Researcher: The target is an HNH endonuclease family protein from Gammaproteobacteria.

Target sequence: MEHIFPQTPDDPYWCERFGHLNEQERRYLTHSLGNLLPLSRSKNSALQNDSFPQKVNNGTGVGYYNGSVSENEVAQNTDWTPNKILERGLELLRFMEHRWNIPLGDSEFKIRLLHADKFELKSN

Starting nanobody sequence: EVQLVESGGGLVQPGGSLRLSCAASGFFFVLYKMAWFRQAPGKEREFVAESAYDETPKYGASVVGRFTMSRDDSKNTVYLQMNSLRAEDTAVYYCAARRVVSSSSEYSYWGQGTLVTVSS

Structure prediction before any mutation:
């Protein structure tokens, strides 16, 4: 399982976008549904903790841009931010609700199901 | 600091159209329900529309069928497309936000407003 915002976010790209969050918030986002992407073990190893643009296309033909449907959908984003992670988590829940006709409730229920209701207001 | 900044207001003739925008910052946009309210001189503030992420918007009875609210979560922006405008739509239009998960139904954040005038 790929962590798009990586568990070890050494690249300045990640600091610029997630550095205003505390450690608990970053840890939550790293493991959030919206940040997880199924990859082959070899592709996951190749992309490691790279910036999001490099994960999309590392310049050698490896990346999300030429992978599965899920990888290609993620690759449509030009940037990867805390808001994108939360947005994708909600989108995935809505997809599951529609795909399997399972009532997951309104946006309040989905936000609680993702445990995203614990986020306080954060200035960027 | 939370900011909601409306734009797109102006003078328009009856039957015309306008599109309002509200740019938001300072919070995780997808966790907030966004709304449009309006207030005409001497009247109470009136609910116009509201939408949470990926939900069908809800509308006030006076505007349903004529106004369309949308969200662009990638730009932290909501829009109000106002069609078939009438003189009674003349008001200051306000953007508002509240957390979807909250103990209160009251909107916590408000913009400065943008004036829409519908007149010949």
């Amino acid at each position: 399982m790929e962590h798009i915002f990586p568990q070890t976010p050494d690249d300045p790209y990640w600091c610029e976008r997630f550095g205003h969050l505390n450690e608990q918030e970053r840890r939550y986002l790293t493991h959030s549904l919206g940040n997880l992407l199924p990859l082959s073990r070899s592709k996951n190893s190749a992309l490691q903790n790279d910036s999001f643009p490099q994960k999309v296309n590392n310049g050698t033909g490896v990346g999300y841009y030429n992978g599965s449907v899920s990888e290609n959908e993620v690759a449509q984003n030009t940037d990867w931010t805390p808001n994108k992670i939360l947005e994708r988590g909600l989108e995935l829940l809505r997809f599951m609700e529609h795909r399997w006709n399972i009532p997951l409730g309104d946006s309040e229920f989905k936000i609680r199901l993702l445990h995203a209701d614990k986020f306080e207001l954060k200035s960027n | 600091e939370v900011q909601l900044v409306e734009s797109g207001g102006g003078l328009v003739q009856p039957g015309g159209s306008l599109r309002l925008s509200c740019a938001a910052s300072g919070f995780f946009f997808v966790l907030y329900k966004m709304a449009w309210f309006r207030q005409a001189p001497g009247k109470e503030r009136e609910f116009v529309a509201e939408s949470a992420y990926d939900e069908t918007p809800k509308y006030g009875a006076s505007v349903v069928g004529r106004f369309t609210m949308s969200r662009d979560d990638s730009k932290n922006t909501v829009y109000l497309q106002m069609n078939s405008l009438r003189a009674e739509d003349t008001a200051v239009y306000y953007c508002a936000a509240r957390r979807v998960v909250s103990s209160s139904s009251e909107y916590s954040y408000w913009g400065q407003g943008t004036l829409v005038t519908v007149s010949s």

Modeller: All structures and binding outcomes here come from a structure prediction model, not from measurement.

Researcher: In the first round, can the nanobody's G26Q variant out-bind the starting design?

Modeller: No, it is predicted to tie. Binder G26, numbered sequentially along the chain, sits in CDR1 and only grazes target K122 and S123. Glutamine does the same despite its longer reach, so glycine stays.

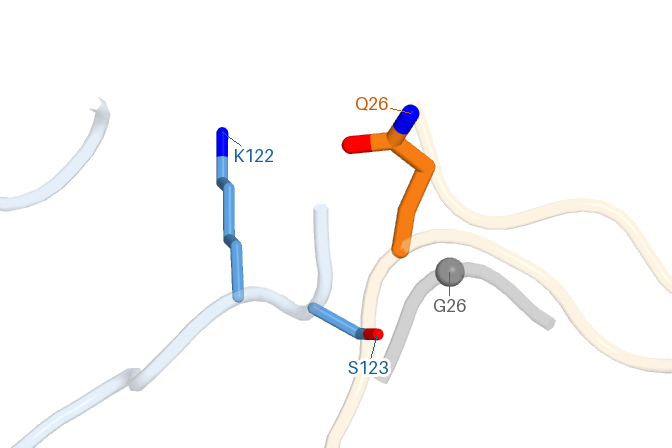
G26Q near target K122 and S123, with the old residue gray, the new one orange and target residues blue. Throughout, dashed lines are the polar contacts of just the one model drawn; only those that persist from model to model count as bonds in the text.

Researcher: How's binding affected by D54T in CDR2?

Modeller: It isn't, really, in the prediction. Threonine gives up aspartate's salt bridge to target R94 but still rests against that residue, while binder Y53 gains contact with target E91. The charge pair seems dispensable, though the mutation isn't kept.

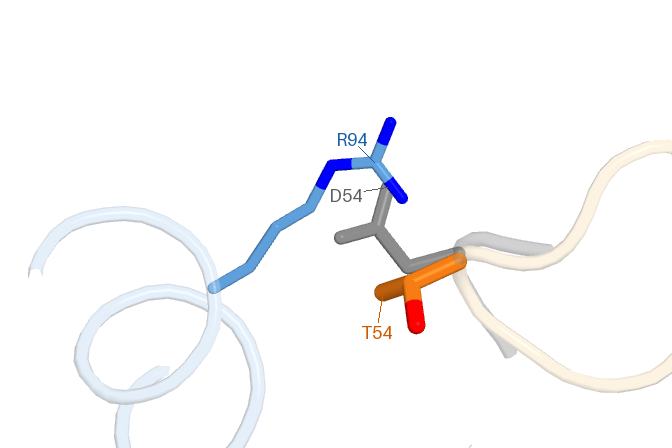
D54T beside target R94.

Researcher: Does Y53L, also in CDR2, improve affinity?

Modeller: No, predicted affinity is steady. Tyrosine lies against target E87 and L90, and leucine keeps only L90. That hydrophobic contact may be enough here. Tyrosine stays.

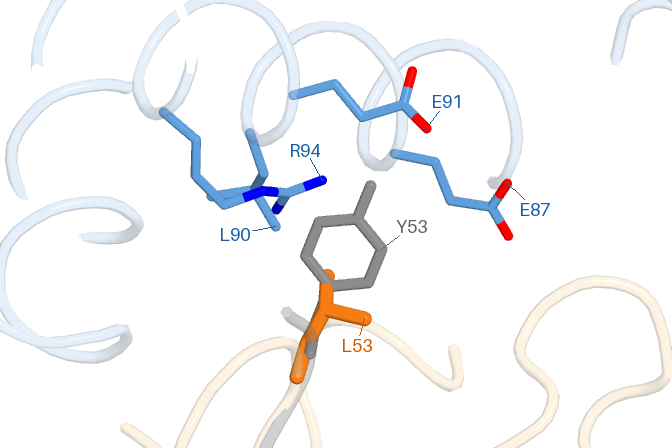
Y53L with target E87, L90, E91 and R94.

Researcher: Is G26S likely to hurt the interaction?

Modeller: No, the modelled interaction stays about the same. Serine finds no lasting partner where glycine skims target K122 and S123. Nearby, binder F27 gains target H20 while binder F28 loses target K122. The starting design remains the current lead.

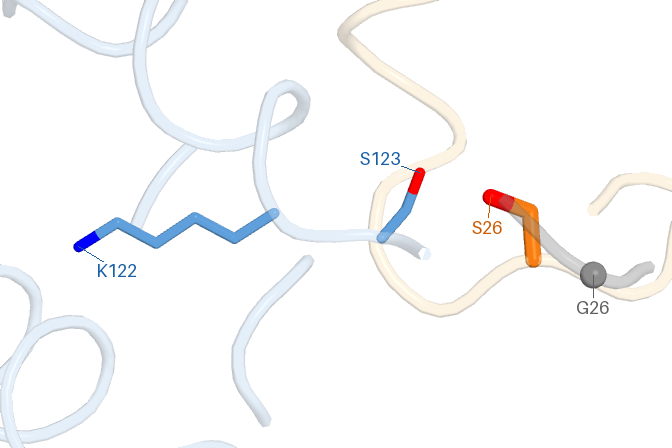
G26S near target K122 and S123.

Researcher: Can the F28Y variant, in CDR1, out-bind the current lead?

Modeller: Yes, it is predicted to, and it becomes the current lead. The ring keeps target P82, N83, L86 and K122 and adds L121 and S123. Tyrosine also hydrogen-bonds to target H20 and the K122 backbone. Its hydroxyl probably suits these polar partners, outweighing a lost hydrogen bond from binder R99 to the target D117 backbone.

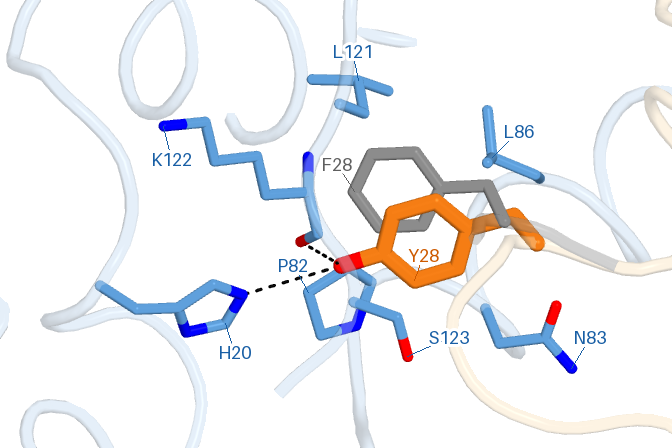
F28Y among target H20, P82, N83, L86, L121, K122 and S123.

Researcher: How's binding affected by V30P in CDR1?

Modeller: Negatively, the prediction says. Valine nestles against target L86, E87 and L90, whereas proline only brushes L90 and I111. Binder Y28 also trades its hydrogen bonds to target H20 and K122 for others along the target backbone. Proline's rigid ring may reshape the loop, and valine stays.

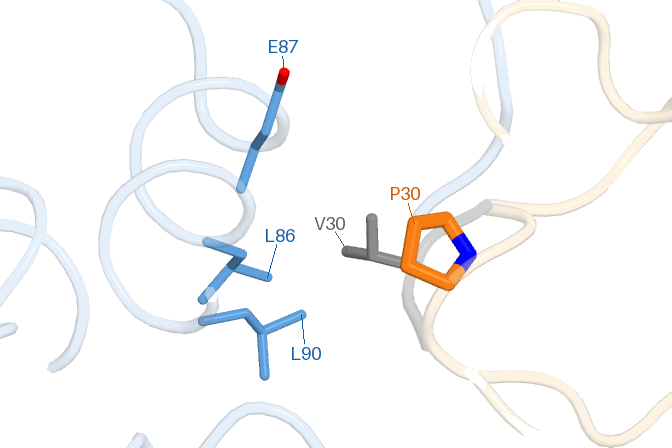
V30P with target L86, E87 and L90.

Researcher: Does R99K in CDR3 improve affinity?

Modeller: No, computed affinity is steady. Arginine lightly touches target A116, D117, F119 and E120, while lysine forms a salt bridge with E120. The cost of shedding water may offset that pairing. Arginine stays.

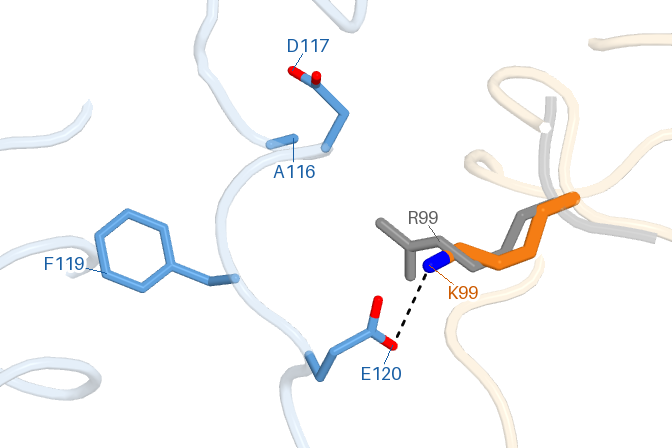
R99K near target A116, D117, F119 and E120.

Researcher: Is Y53F likely to hurt the interaction?

Modeller: No, it is expected to stay about the same. Tyrosine in this lead contacts target L90, and phenylalanine adds E87 and E91 without clear benefit. The hydroxyl seems unnecessary in this setting, but the current lead is unchanged.

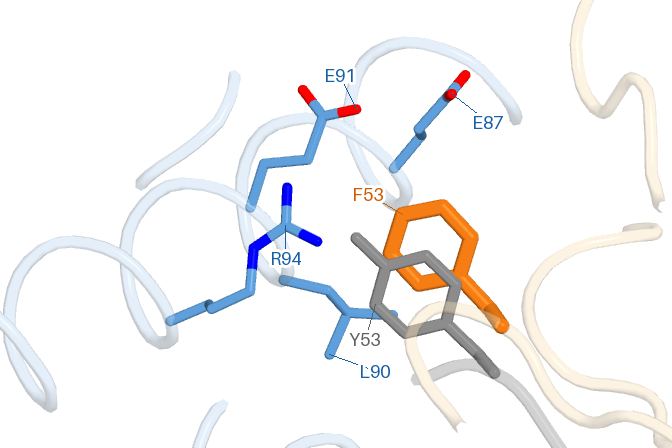
Y53F with target E87, L90, E91 and R94.

Researcher: Can the D54I variant out-bind the current lead?

Modeller: Yes, by prediction it can, so D54I is carried forward with F28Y. Isoleucine loses the salt bridge but lies against target R94 and K110. Binder Y53 gains contact with target E87 and a hydrogen bond to E91, while binder Y28 loses target L86. Since threonine only ties, a larger hydrophobic group may better suit the long carbon stems of arginine and lysine.

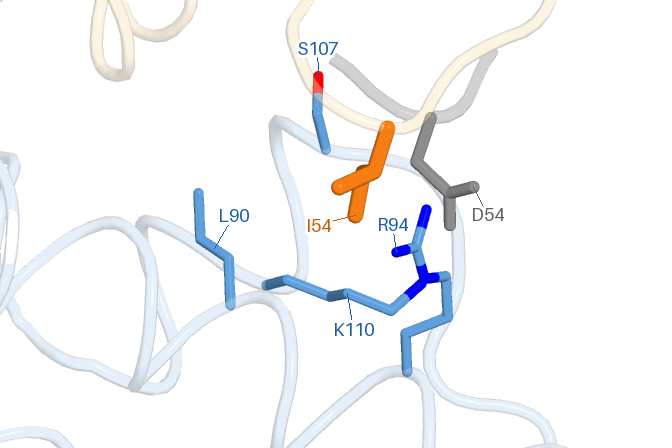
D54I among target L90, R94, S107 and K110.

Researcher: How's binding affected by V101L in CDR3?

Modeller: Very negatively, as modelled, so valine stays. Both side chains meet target E108, I111, R112 and D117, so the contacts don't explain the large drop. Leucine's longer shape may fit poorly.

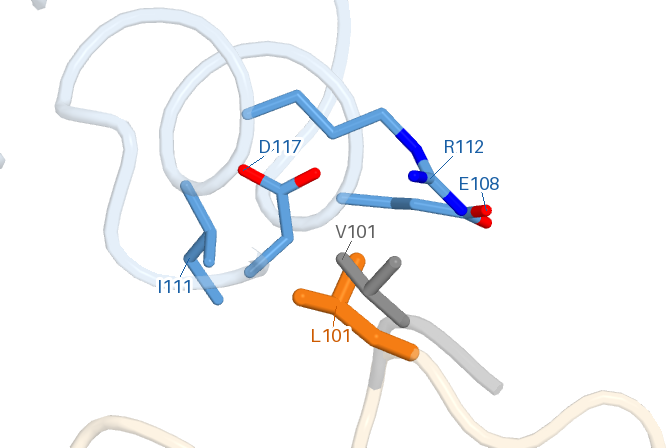
V101L with target E108, I111, R112 and D117.

Researcher: Does V101K improve affinity?

Modeller: No, predicted affinity drops. Lysine loses valine's contacts with target I111, R112 and D117 and scarcely reaches E108. Despite the acidic residues, this site seems to prefer a compact hydrophobic group. The mutation is dropped.

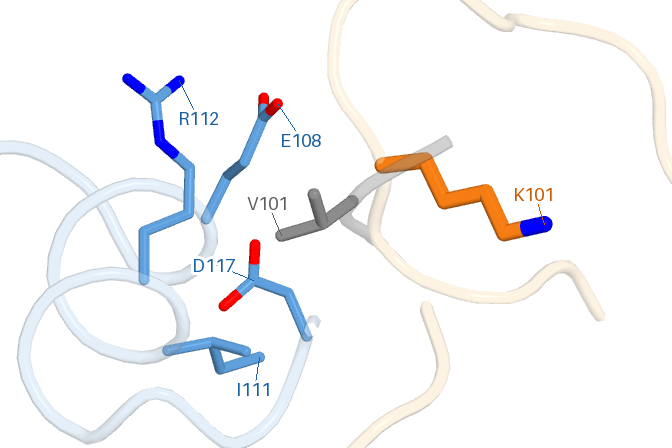
V101K with target E108, I111, R112 and D117.

Researcher: Is L31M in CDR1 likely to hurt the interaction?

Modeller: No, the modelled interaction holds about level. Methionine keeps target L86 and I111 and exchanges L121 for A116, while binder Y28 loses its hydrogen bond to the target K122 backbone. A flexible hydrophobic chain seems an adequate substitute, but leucine stays.

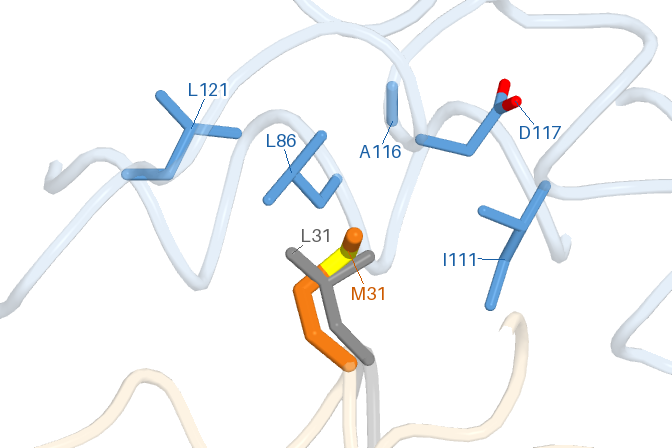
L31M among target L86, I111, A116, D117 and L121.

Researcher: Can the L31F variant out-bind the current lead?

Modeller: No, it is predicted to fall far short. Phenylalanine keeps leucine's partners and adds target A116, and the binder F27 backbone gains a hydrogen bond to target S123. However, binder R99 loses the hydrogen bonds it makes in this lead to the backbone of target F119 and E120. The stiff ring may displace its neighbours, and it isn't kept.

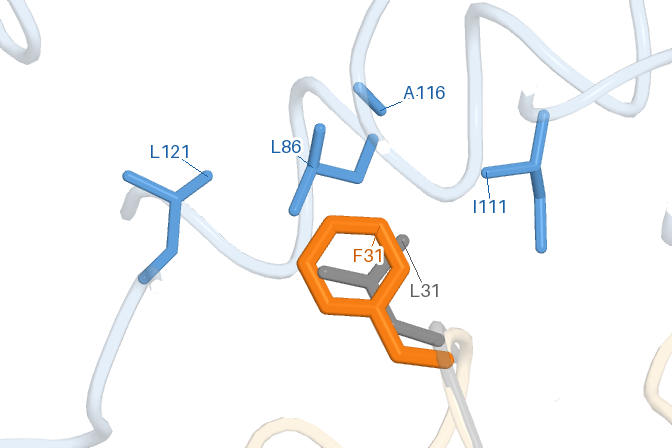
L31F among target L86, I111, A116 and L121.

Researcher: How's binding affected by Y53H?

Modeller: Negatively, in the prediction, so tyrosine stays. Histidine retains target E87, L90 and the hydrogen bond to E91, but no longer lies snugly against E91. Its backbone gains a hydrogen bond to target S107, and binder Y28 regains target L86. Given the ties with leucine and phenylalanine in earlier rounds, histidine may be too polar here.

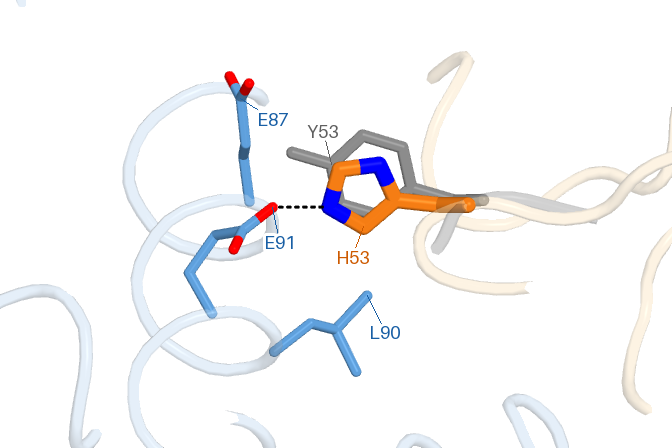
Y53H with target E87, L90 and E91.

Researcher: Does E55D in CDR2 improve affinity?

Modeller: Yes, predicted affinity improves, and E55D joins the current lead. Both acids touch target S107, hydrogen-bond to its side chain and backbone, and sit near the like-charged D106, so their own contacts don't explain the gain. Binder I54 gains target S107, while binder Y28 loses its hydrogen bond to target K122. The shorter side chain may draw CDR2 closer.

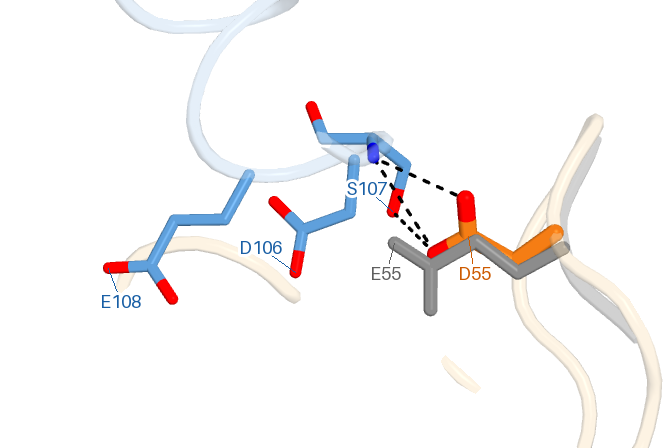
E55D beside target D106, S107 and E108.

Researcher: Is V30H likely to hurt the interaction?

Modeller: Yes, it is predicted to hurt badly. Valine now fits against target N83, L86 and E87, with a backbone hydrogen bond to N83. Histidine hydrogen-bonds to N83 but rests only on E87. Binder F29 loses its backbone bond to target N83, and binder Y53 loses target E87. Binder Y28 recovers target L86 and its K122 bond, and binder D73 no longer sits near the like-charged target E87, but these changes don't compensate. Histidine is probably too bulky or polar, and valine stays.

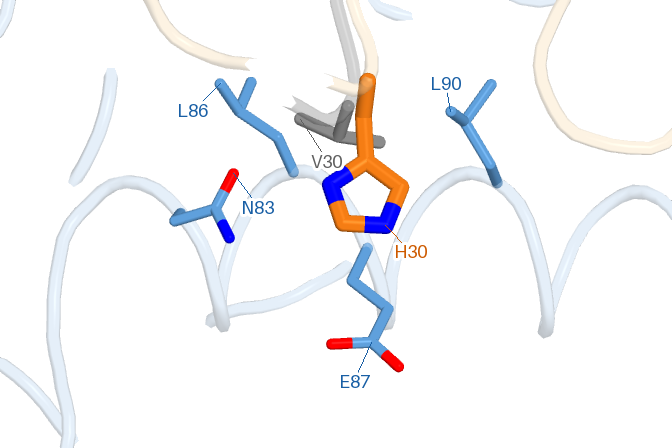
V30H with target N83, L86, E87 and L90.

Researcher: With binder D55 in place, can the Y53H variant out-bind the current lead?

Modeller: No, it falls far short in this prediction and is dropped. Histidine again keeps target E87, L90 and the E91 hydrogen bond while losing the close fit against E91, and binder Y28 regains its bond to target K122. The contacts don't explain why the penalty is larger now.

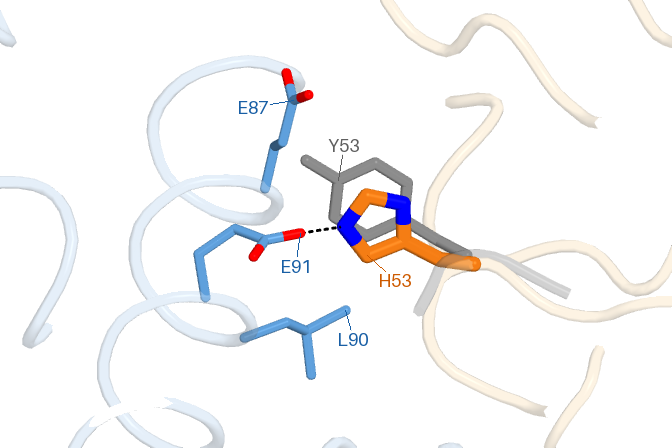
Y53H beside target E87, L90 and E91.

Researcher: Which design is best overall?

Modeller: The one carrying F28Y, D54I and E55D. It is predicted to bind far better than the starting design, with a confidently modelled interface.

Final sequence: EVQLVESGGGLVQPGGSLRLSCAASGFYFVLYKMAWFRQAPGKEREFVAESAYIDTPKYGASVVGRFTMSRDDSKNTVYLQMNSLRAEDTAVYYCAARRVVSSSSEYSYWGQGTLVTVSS

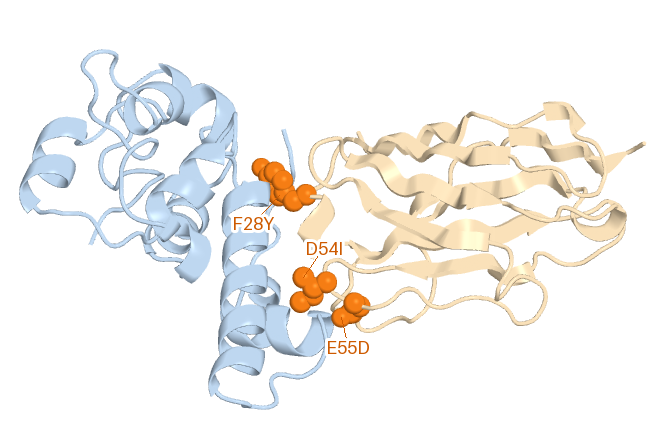
The final complex, with the target pale blue, the binder pale orange and the F28Y, D54I and E55D side chains as orange spheres.

Researcher: What does this target want from a binder?

Modeller: The predictions favor closely fitted hydrophobic side chains over target L86, L90 and I111, with hydrogen bonds around them. In CDR1, that means tyrosine at 28 to reach target H20, valine at 30, and leucine or methionine at 31, with the backbone at 29 and 30 bonded to target N83.

In CDR2, they favor tyrosine at 53, where leucine and phenylalanine tie in earlier leads, isoleucine at 54 against target R94, and aspartate at 55 beside target S107. In CDR3, valines at 100 and 101 cover target E108 and I111, while binder R99 hydrogen-bonds to the backbone of target F119 and E120.

They disfavor proline or histidine at binder position 30, phenylalanine at 31, histidine at 53, and leucine or lysine at 101. Glutamine or serine at 26 and a salt bridge from 99 bring no predicted gain. Fit appears to matter more than simply adding contacts or charge pairs.